# Designing a minibinder against a Cyanobium acyl carrier protein

How does a small helical protein grip a surface that is both oily and acidic? The site on this acyl carrier protein from Cyanobium mixes leucine, isoleucine and tyrosine with many carboxylates. A binder has to cover the nonpolar side chains while leaving the charged ones with water or a suitable partner.

Target sequence: MLTEAEILAGLKDILARIAGVDPAGIELDALIIDDVGVDSLGFYEILIEADETMGIKIEEKDLLTFTTVRDIVDYVTARALTATQPAPR

Starting binder: SALEREEAALRARLQGIYGEQSAIMEEFRVVLKPYKREKEKAEKRSGGGPFAPDDQAVLNAYLAELYPIADQLDALVDQMRVTTEQIEAVQAQ

Here is the predicted structure of the unmutated complex.
Amino acid sequence: MLTEAEILAGLKDILARIAGVDPAGIELDALIIDDVGVDSLGFYEILIEADETMGIKIEEKDLLTFTTVRDIVDYVTARALTATQPAPR
Amino acid sequence: SALEREEAALRARLQGIYGEQSAIMEEFRVVLKPYKREKEKAEKRSGGGPFAPDDQAVLNAYLAELYPIADQLDALVDQMRVTTEQIEAVQAQ
């Protein structure tokens, strides 16, 4: 079961590989496109990598909510924790 | 009412945009898979350095397919934003 810290580290590693930056320098409040330097292709690659590496599917209706690194981390963390609990419905 | 019909039409449009984006995201995944496989091979050959020219050419061919698909996805995200704003405007009336 992935912890919040493991999810954060995994997402930073994904971002770092795609943008060509040091994962230690990625701030949670950084803008994914403007600050981290992920272009449009890289943005969608991040969404797919989160699914493939963490088993967390990012729904299309939620794409409007992702502006900062924190937005993705919070989304993936919440869905990972929900997946380990009995579905309330 | 006229406002209820307008909101319903906007929500139907939004659902269509979600479906279209899902289909285009699947196209992206199909091309991304072989791209990632070839990139992994190129990385093993380069040992972390610059890719060999032949490997770079293969990867560039995949990127030429991926960028137009990403452009389509960007346009759909913008359409979702606009349609959502229109729904909010109707609800505020």

All structures and outcomes here are computed, and none has been confirmed by experiment. Each variant is compared with the baseline, the best design so far. Substitutions are always in the binder, and the residues they contact belong to the target.

## The helices facing the target's Tyr44

What happens with F28V and D74L? Phe28, on the binder's first helix, lies against the target's Leu41, Tyr44 and Ile48. Asp74, on the second, hydrogen-bonds to Tyr44.

Result: A large predicted loss. Val28 only grazes Ile48, and Leu74 rests on Ser40 and Tyr44 without hydrogen bonding. Lost bulk and lost polar pairing could each be responsible.

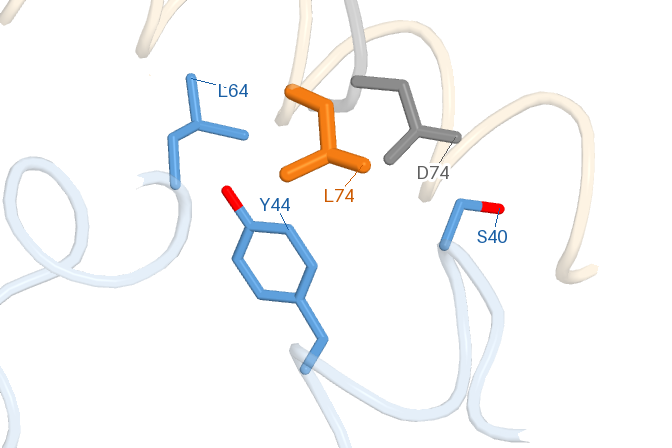
D74L near the target's Ser40, Tyr44 and Leu64, with the old side chain gray, the new one orange and target residues blue. The close-ups each come from a single predicted structure, whose polar contacts are dashed; the text counts only contacts that most of the models share.

Do S22G and P53D matter? Ser22 brushes the target's Glu60, while Pro53 has no lasting contact.

Result: The pair is predicted to be neutral. Neither new residue engages the target, so there is probably little to lose here.

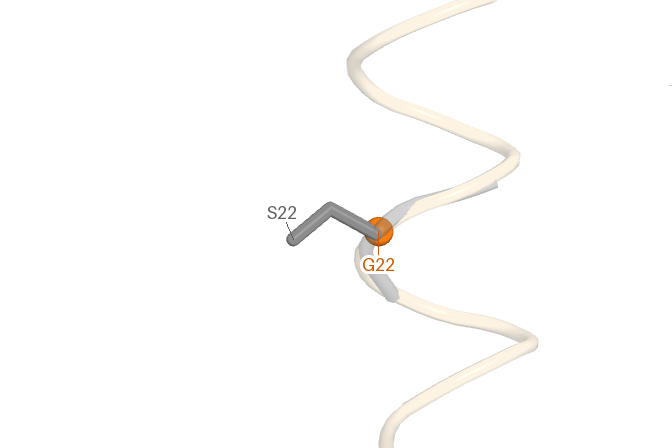
S22G, with the old binder laid onto the new pose and no target residue near enough to draw.

How do L32W and D74R fare? Leu32 sits against the target's Glu45 and Ile48, and Asp74 bonds to Tyr44 through side chain and backbone.

Result: This variant is a poorer predicted binder. Trp32 hydrogen-bonds to Glu45 and touches Ile48, Glu49 and Glu52, but Arg74 keeps only the backbone bond to Tyr44, and the binder's Leu73 loses its own. Disruption around Tyr44 may outweigh the added contacts.

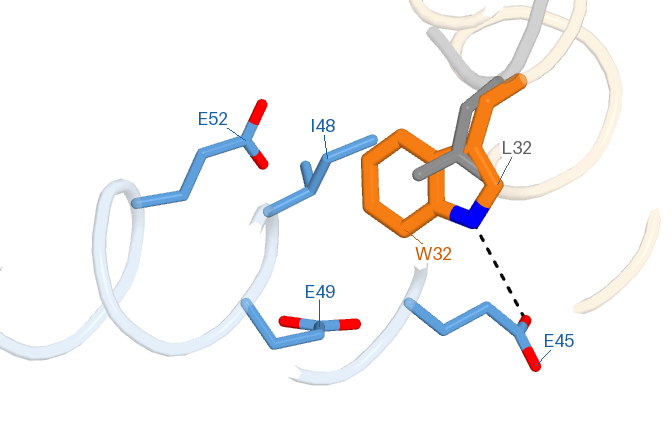
L32W beside the target's Glu45, Ile48, Glu49 and Glu52.

What about K36R with P53D? Lys36 forms salt bridges with the target's Glu49 and Glu52, and Pro53 lies away from the interface.

Result: Predicted binding is about the same. Arg36 preserves the positive charge and the bridges, while Asp53 makes no steady contact.

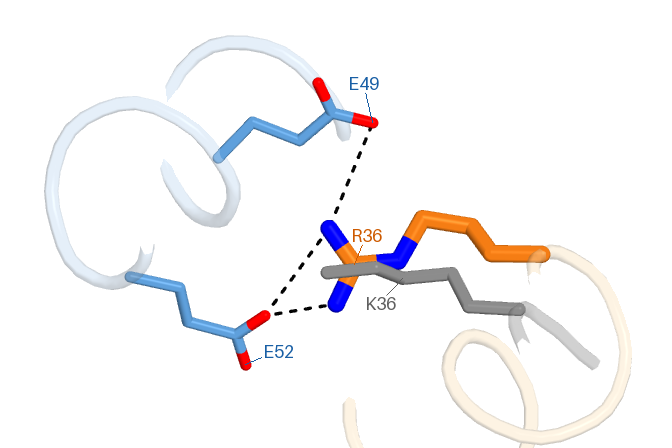
K36R with the target's Glu49 and Glu52.

## Around the target's Leu41 and Ile48

What follows from F28N and L66K? Phe28 covers Leu41, Tyr44 and Ile48, and Leu66 also leans on Leu41.

Result: The pair is predicted to destabilize the complex severely. No reliable binding arrangement emerges, so new contacts cannot be read. A small polar amide is plausibly a poor cover for this oily patch, though both positions change.

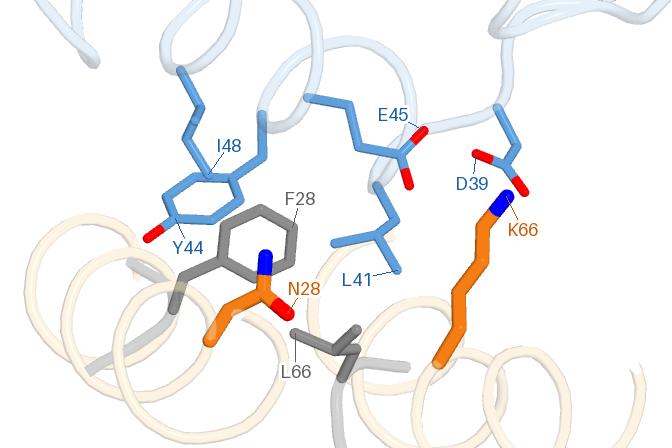
F28N and L66K, with the target's Asp39, Leu41, Tyr44, Glu45 and Ile48.

How does the interface respond to M25H and L32F? Met25 contacts the target's Tyr44 and Ile48, and Leu32 contacts Glu45 and Ile48.

Result: A predicted loss. Phe32 keeps the leucine's partners, whereas His25 leaves Tyr44 and Ile48 for Leu47. Giving up methionine's flexible nonpolar packing is a likely cost, although the bulkier Phe32 may contribute.

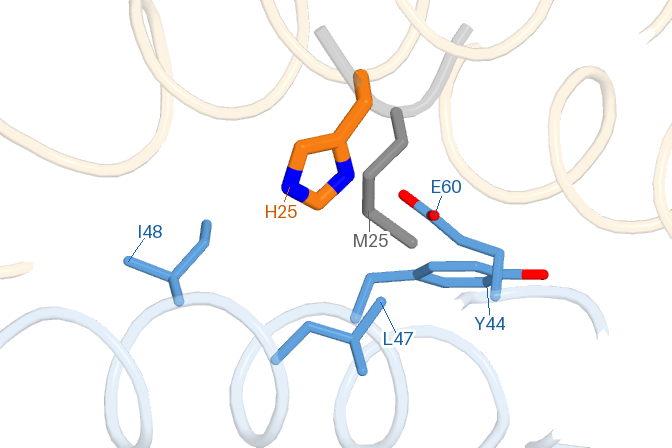
M25H among the target's Tyr44, Leu47, Ile48 and Glu60.

What do I24V and F28M do? Ile24 has no regular target partner, while Phe28 spans Leu41, Tyr44 and Ile48.

Result: They are predicted to strengthen binding, and both enter the baseline. Met28 covers the same residues, Val24 stays clear of the target, and the binder's Asp74 gains a hydrogen bond to Ser40. A flexible side chain may let the helices settle differently, but neither substitution can be credited alone.

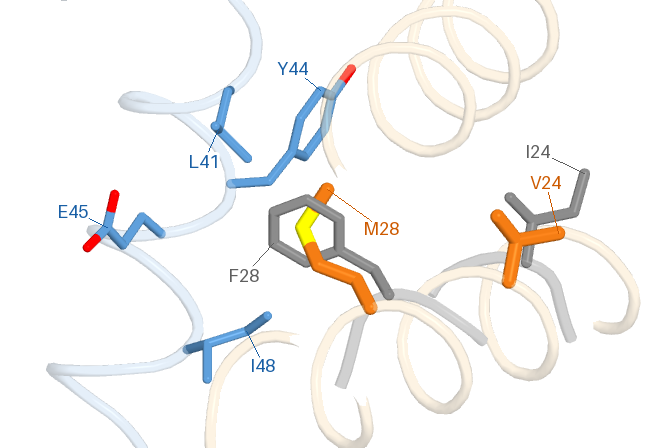
F28M and I24V, with the target's Leu41, Tyr44, Glu45 and Ile48.

## The polar rim

What is the effect of Y18V and Y67H? Tyr18 rests on the target's Glu60 and Lys61. Tyr67 hydrogen-bonds to Asp39 and lies against it and Leu41.

Result: Predicted binding weakens sharply. Val18 no longer reaches the target, and His67 retains only Leu41. Shortening both tyrosines probably loosens opposite edges of the site.

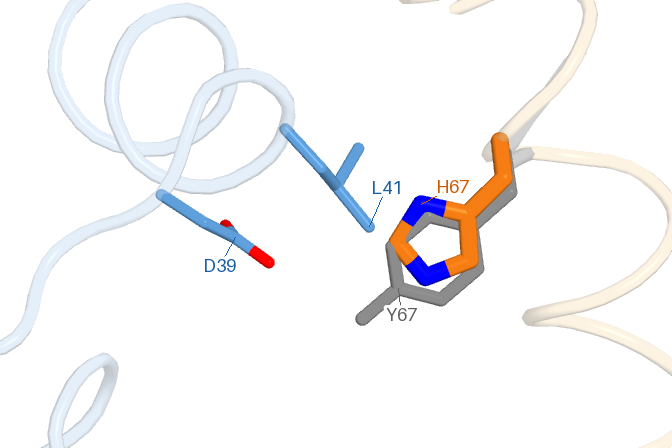
Y67H near the target's Asp39 and Leu41.

Do S22K and K36N shift the balance? In this baseline Ser22 hydrogen-bonds to the target's Glu60, and Lys36 pairs with Glu49 and Glu52.

Result: The variant is predicted to be neutral. Lys22 lies against Glu60, and Asn36 only skims Glu45. The binder's Arg29 picks up a salt bridge to Glu52, perhaps compensating for those lost.

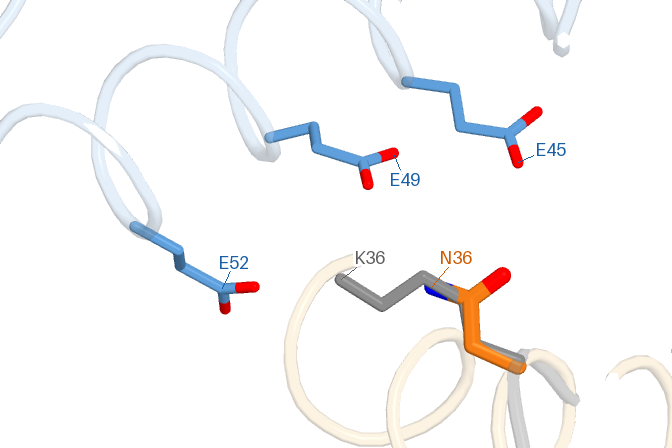
K36N with the target's Glu45, Glu49 and Glu52.

How about L32N with L66K? Leu32 touches the target's Glu45 and Ile48, and Leu66 touches Leu41.

Result: No clear predicted change. Asn32 still meets Ile48, while Lys66 lays its chain on Leu41 and forms a salt bridge with Glu45. Lysine's tolerance here suggests that F28N was the main trouble in their earlier pairing.

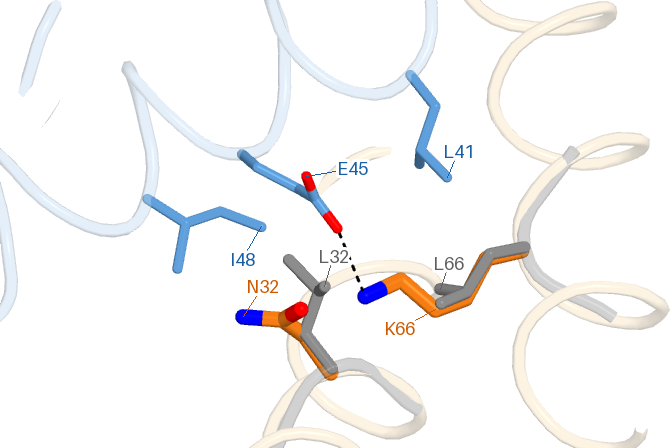
L32N and L66K beside the target's Leu41, Glu45 and Ile48.

## From the target's Ser40 to its Leu64

What comes of L66F and D74V? Leu66 contacts Leu41, and Asp74 now hydrogen-bonds to both Ser40 and Tyr44.

Result: A large predicted loss, with no dependable placement of the binder. Valine cannot make aspartate's side-chain bonds, which fits the earlier losses involving position 74, but crowding by Phe66 is also possible.

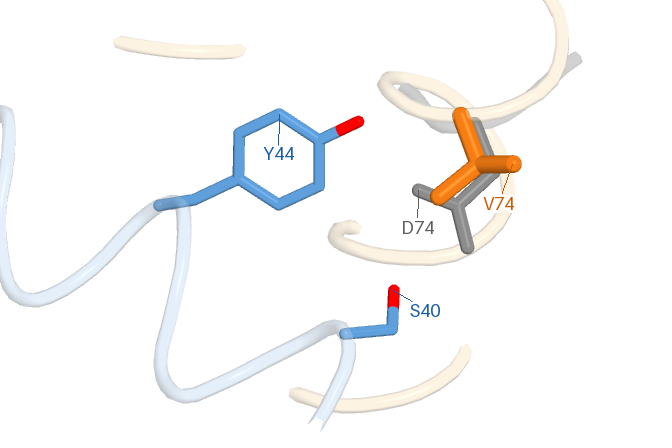
D74V with the target's Ser40 and Tyr44, the variant laid onto the earlier design's pose.

Do Y35F and R81T make a difference? Tyr35 makes glancing contact with the target's Glu45, and Arg81 lies along Leu64.

Result: The pair is predicted to be deleterious. Phe35 remains marginal, while Thr81 hardly reaches Leu64. Arginine's long hydrocarbon stem may be useful packing material.

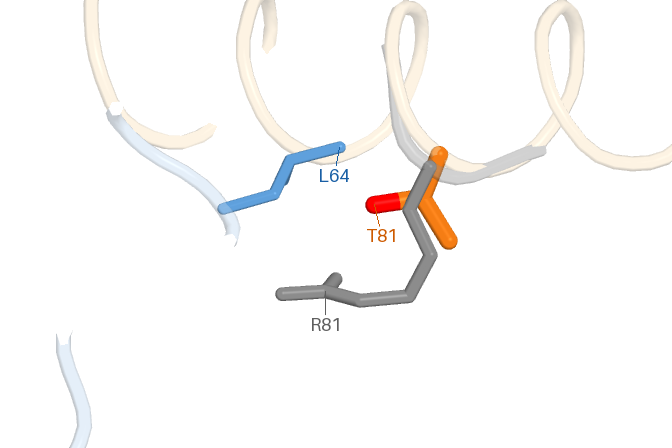
R81T near the target's Leu64.

What happens with Q21F and A70V? Gln21 contacts the target's Glu60 and Leu63, and Ala70 sits against Leu41 and Tyr44.

Result: A predicted gain, and both substitutions join the baseline. Phe21 keeps the glutamine's partners and extends to Tyr44 and Leu47, while Val70 adds Ser40. Fuller nonpolar packing around Tyr44 probably helps, even though the binder's Tyr67 lets go of Asp39.

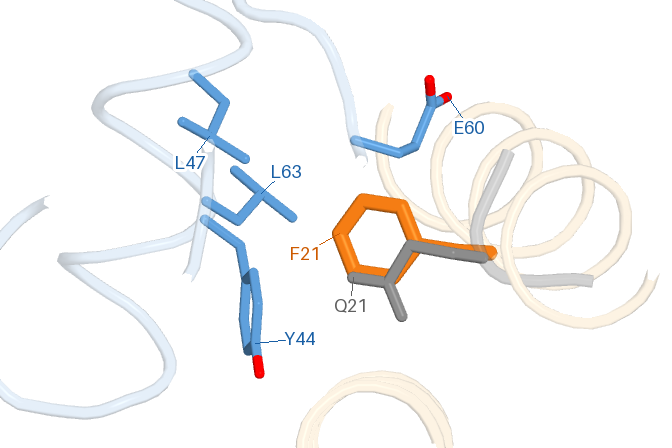
Q21F among the target's Tyr44, Leu47, Glu60 and Leu63.

Where do Y18Q and T84L lead? Tyr18 lies across the target's Glu60 and Lys61, and Thr84 just brushes Leu64.

Result: They are predicted to weaken binding. Gln18 retains only Glu60, Leu84 grazes Lys61 and Leu64, and the binder's Met80 leaves Leu63. As with valine, losing the broad ring at position 18 may be costly.

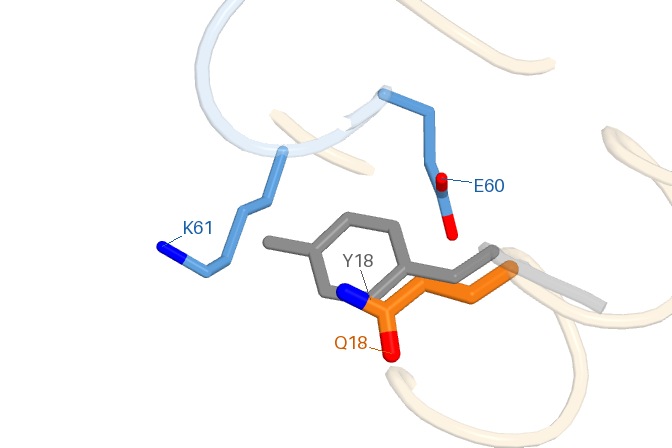
Y18Q beside the target's Glu60 and Lys61.

## The central patch and its acidic border

How do M28H and M80V fare? Met28 now touches the target's Tyr44, Glu45 and Ile48, and Met80 touches Leu63.

Result: This is a far poorer predicted binder. His28 still meets Tyr44 and Ile48, Val80 contacts Leu64 instead of Leu63, and the binder's Arg29 loses its salt bridge to Asp51. Burying a polar ring may be unfavorable, as may shortening residue 80.

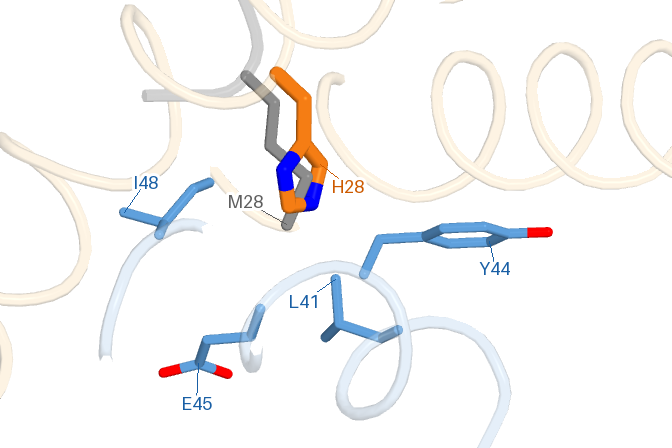
M28H with the target's Leu41, Tyr44, Glu45 and Ile48.

What about M28F with S46A? Met28 covers the same patch on the target, and Ser46 has no steady partner.

Result: The pair is predicted to be neutral. Phe28 lies on Leu41, Tyr44 and Ile48, and Ala46 stays out of contact. Either large nonpolar residue seems to serve, which cautions against attributing the earlier gain to methionine alone.

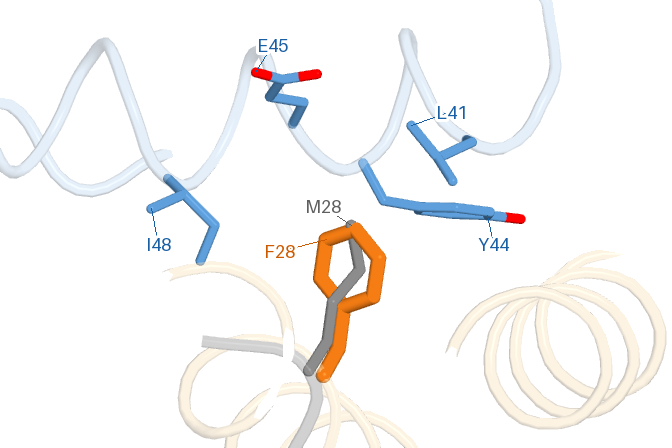
M28F with the target's Leu41, Tyr44, Glu45 and Ile48.

What do M28Y and K36E bring? Met28 contacts the target's Tyr44, Glu45 and Ile48, while Lys36 bridges to Glu49 and Glu52.

Result: They are predicted to destabilize the complex. Tyr28 packs much as phenylalanine does and hydrogen-bonds to the backbone of Leu41, but Glu36 brings negative charge close to Glu45 and Glu49. Since the variant with uncharged Asn36 holds level, repulsion is a likelier cause than the missing bridges.

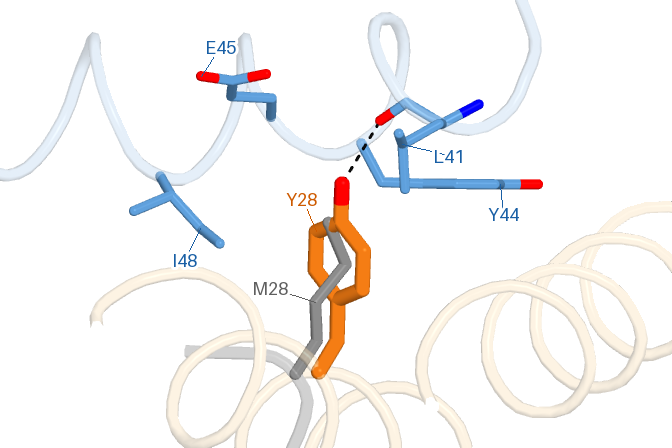
M28Y with the target's Leu41, Tyr44, Glu45 and Ile48.

What follows from R29F and D74Q? Arg29 lies on the target's Ile48 and forms salt bridges with Asp51 and Glu52. Asp74 hydrogen-bonds to Ser40 and Tyr44.

Result: A large predicted loss. Phe29 keeps only Ile48, Gln74 disengages, and the binder's Tyr18 also slips off the target. Removing polar anchors from both helices probably unsettles the whole fit.

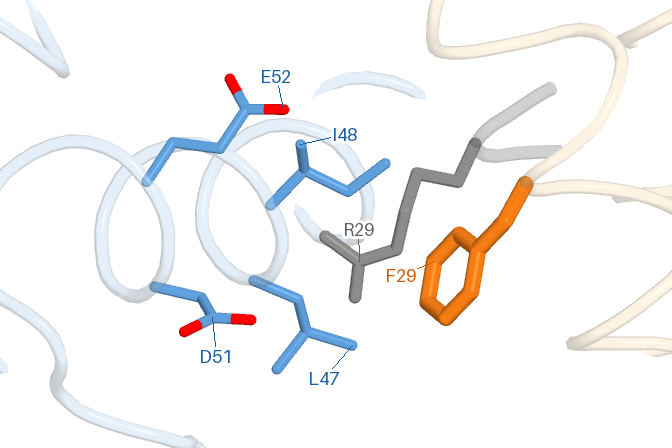
R29F near the target's Leu47, Ile48, Asp51 and Glu52.

## What this target wants from a binder

The best design carries Q21F, I24V, F28M and A70V. It is a far better predicted binder than the start, and its interface is modelled with confidence.

Final binder: SALEREEAALRARLQGIYGEFSAVMEEMRVVLKPYKREKEKAEKRSGGGPFAPDDQAVLNAYLAELYPIVDQLDALVDQMRVTTEQIEAVQAQ

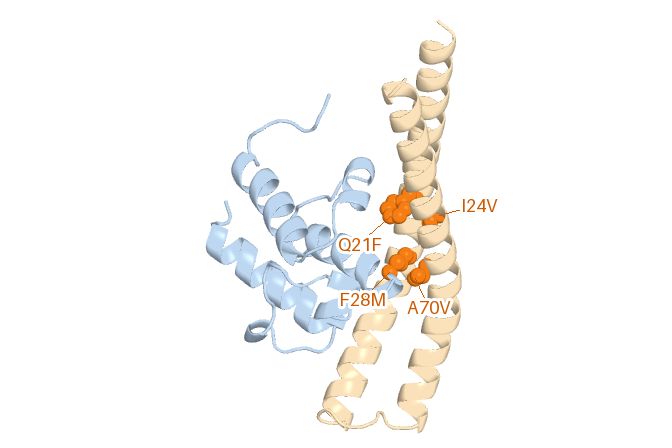
The final complex, with the target pale blue, the binder pale orange and side chains that differ from the start as orange spheres.

The predictions favor nonpolar cover for the target's Leu41, Tyr44, Leu47, Ile48 and Leu63. The binder supplies it through Phe21, Met25, Val70, Met80 and either methionine or phenylalanine at position 28. At the edges, they favor Tyr18 over the target's Glu60 and Lys61, and a long side chain such as Arg81 against its Leu64.

They also favor keeping the binder's Asp74 bonded to the target's Ser40 and Tyr44, since every variant replacing it is a predicted loss. Positive charge at binder positions 29 and 36 suits the target's Glu49, Asp51 and Glu52, though position 36 can also be uncharged.

The changes to avoid in the binder are small or polar residues at 28, an acid at 36 and, more tentatively, large rings at 32. Because every variant pairs substitutions, these preferences are inferences, firmest where several variants agree.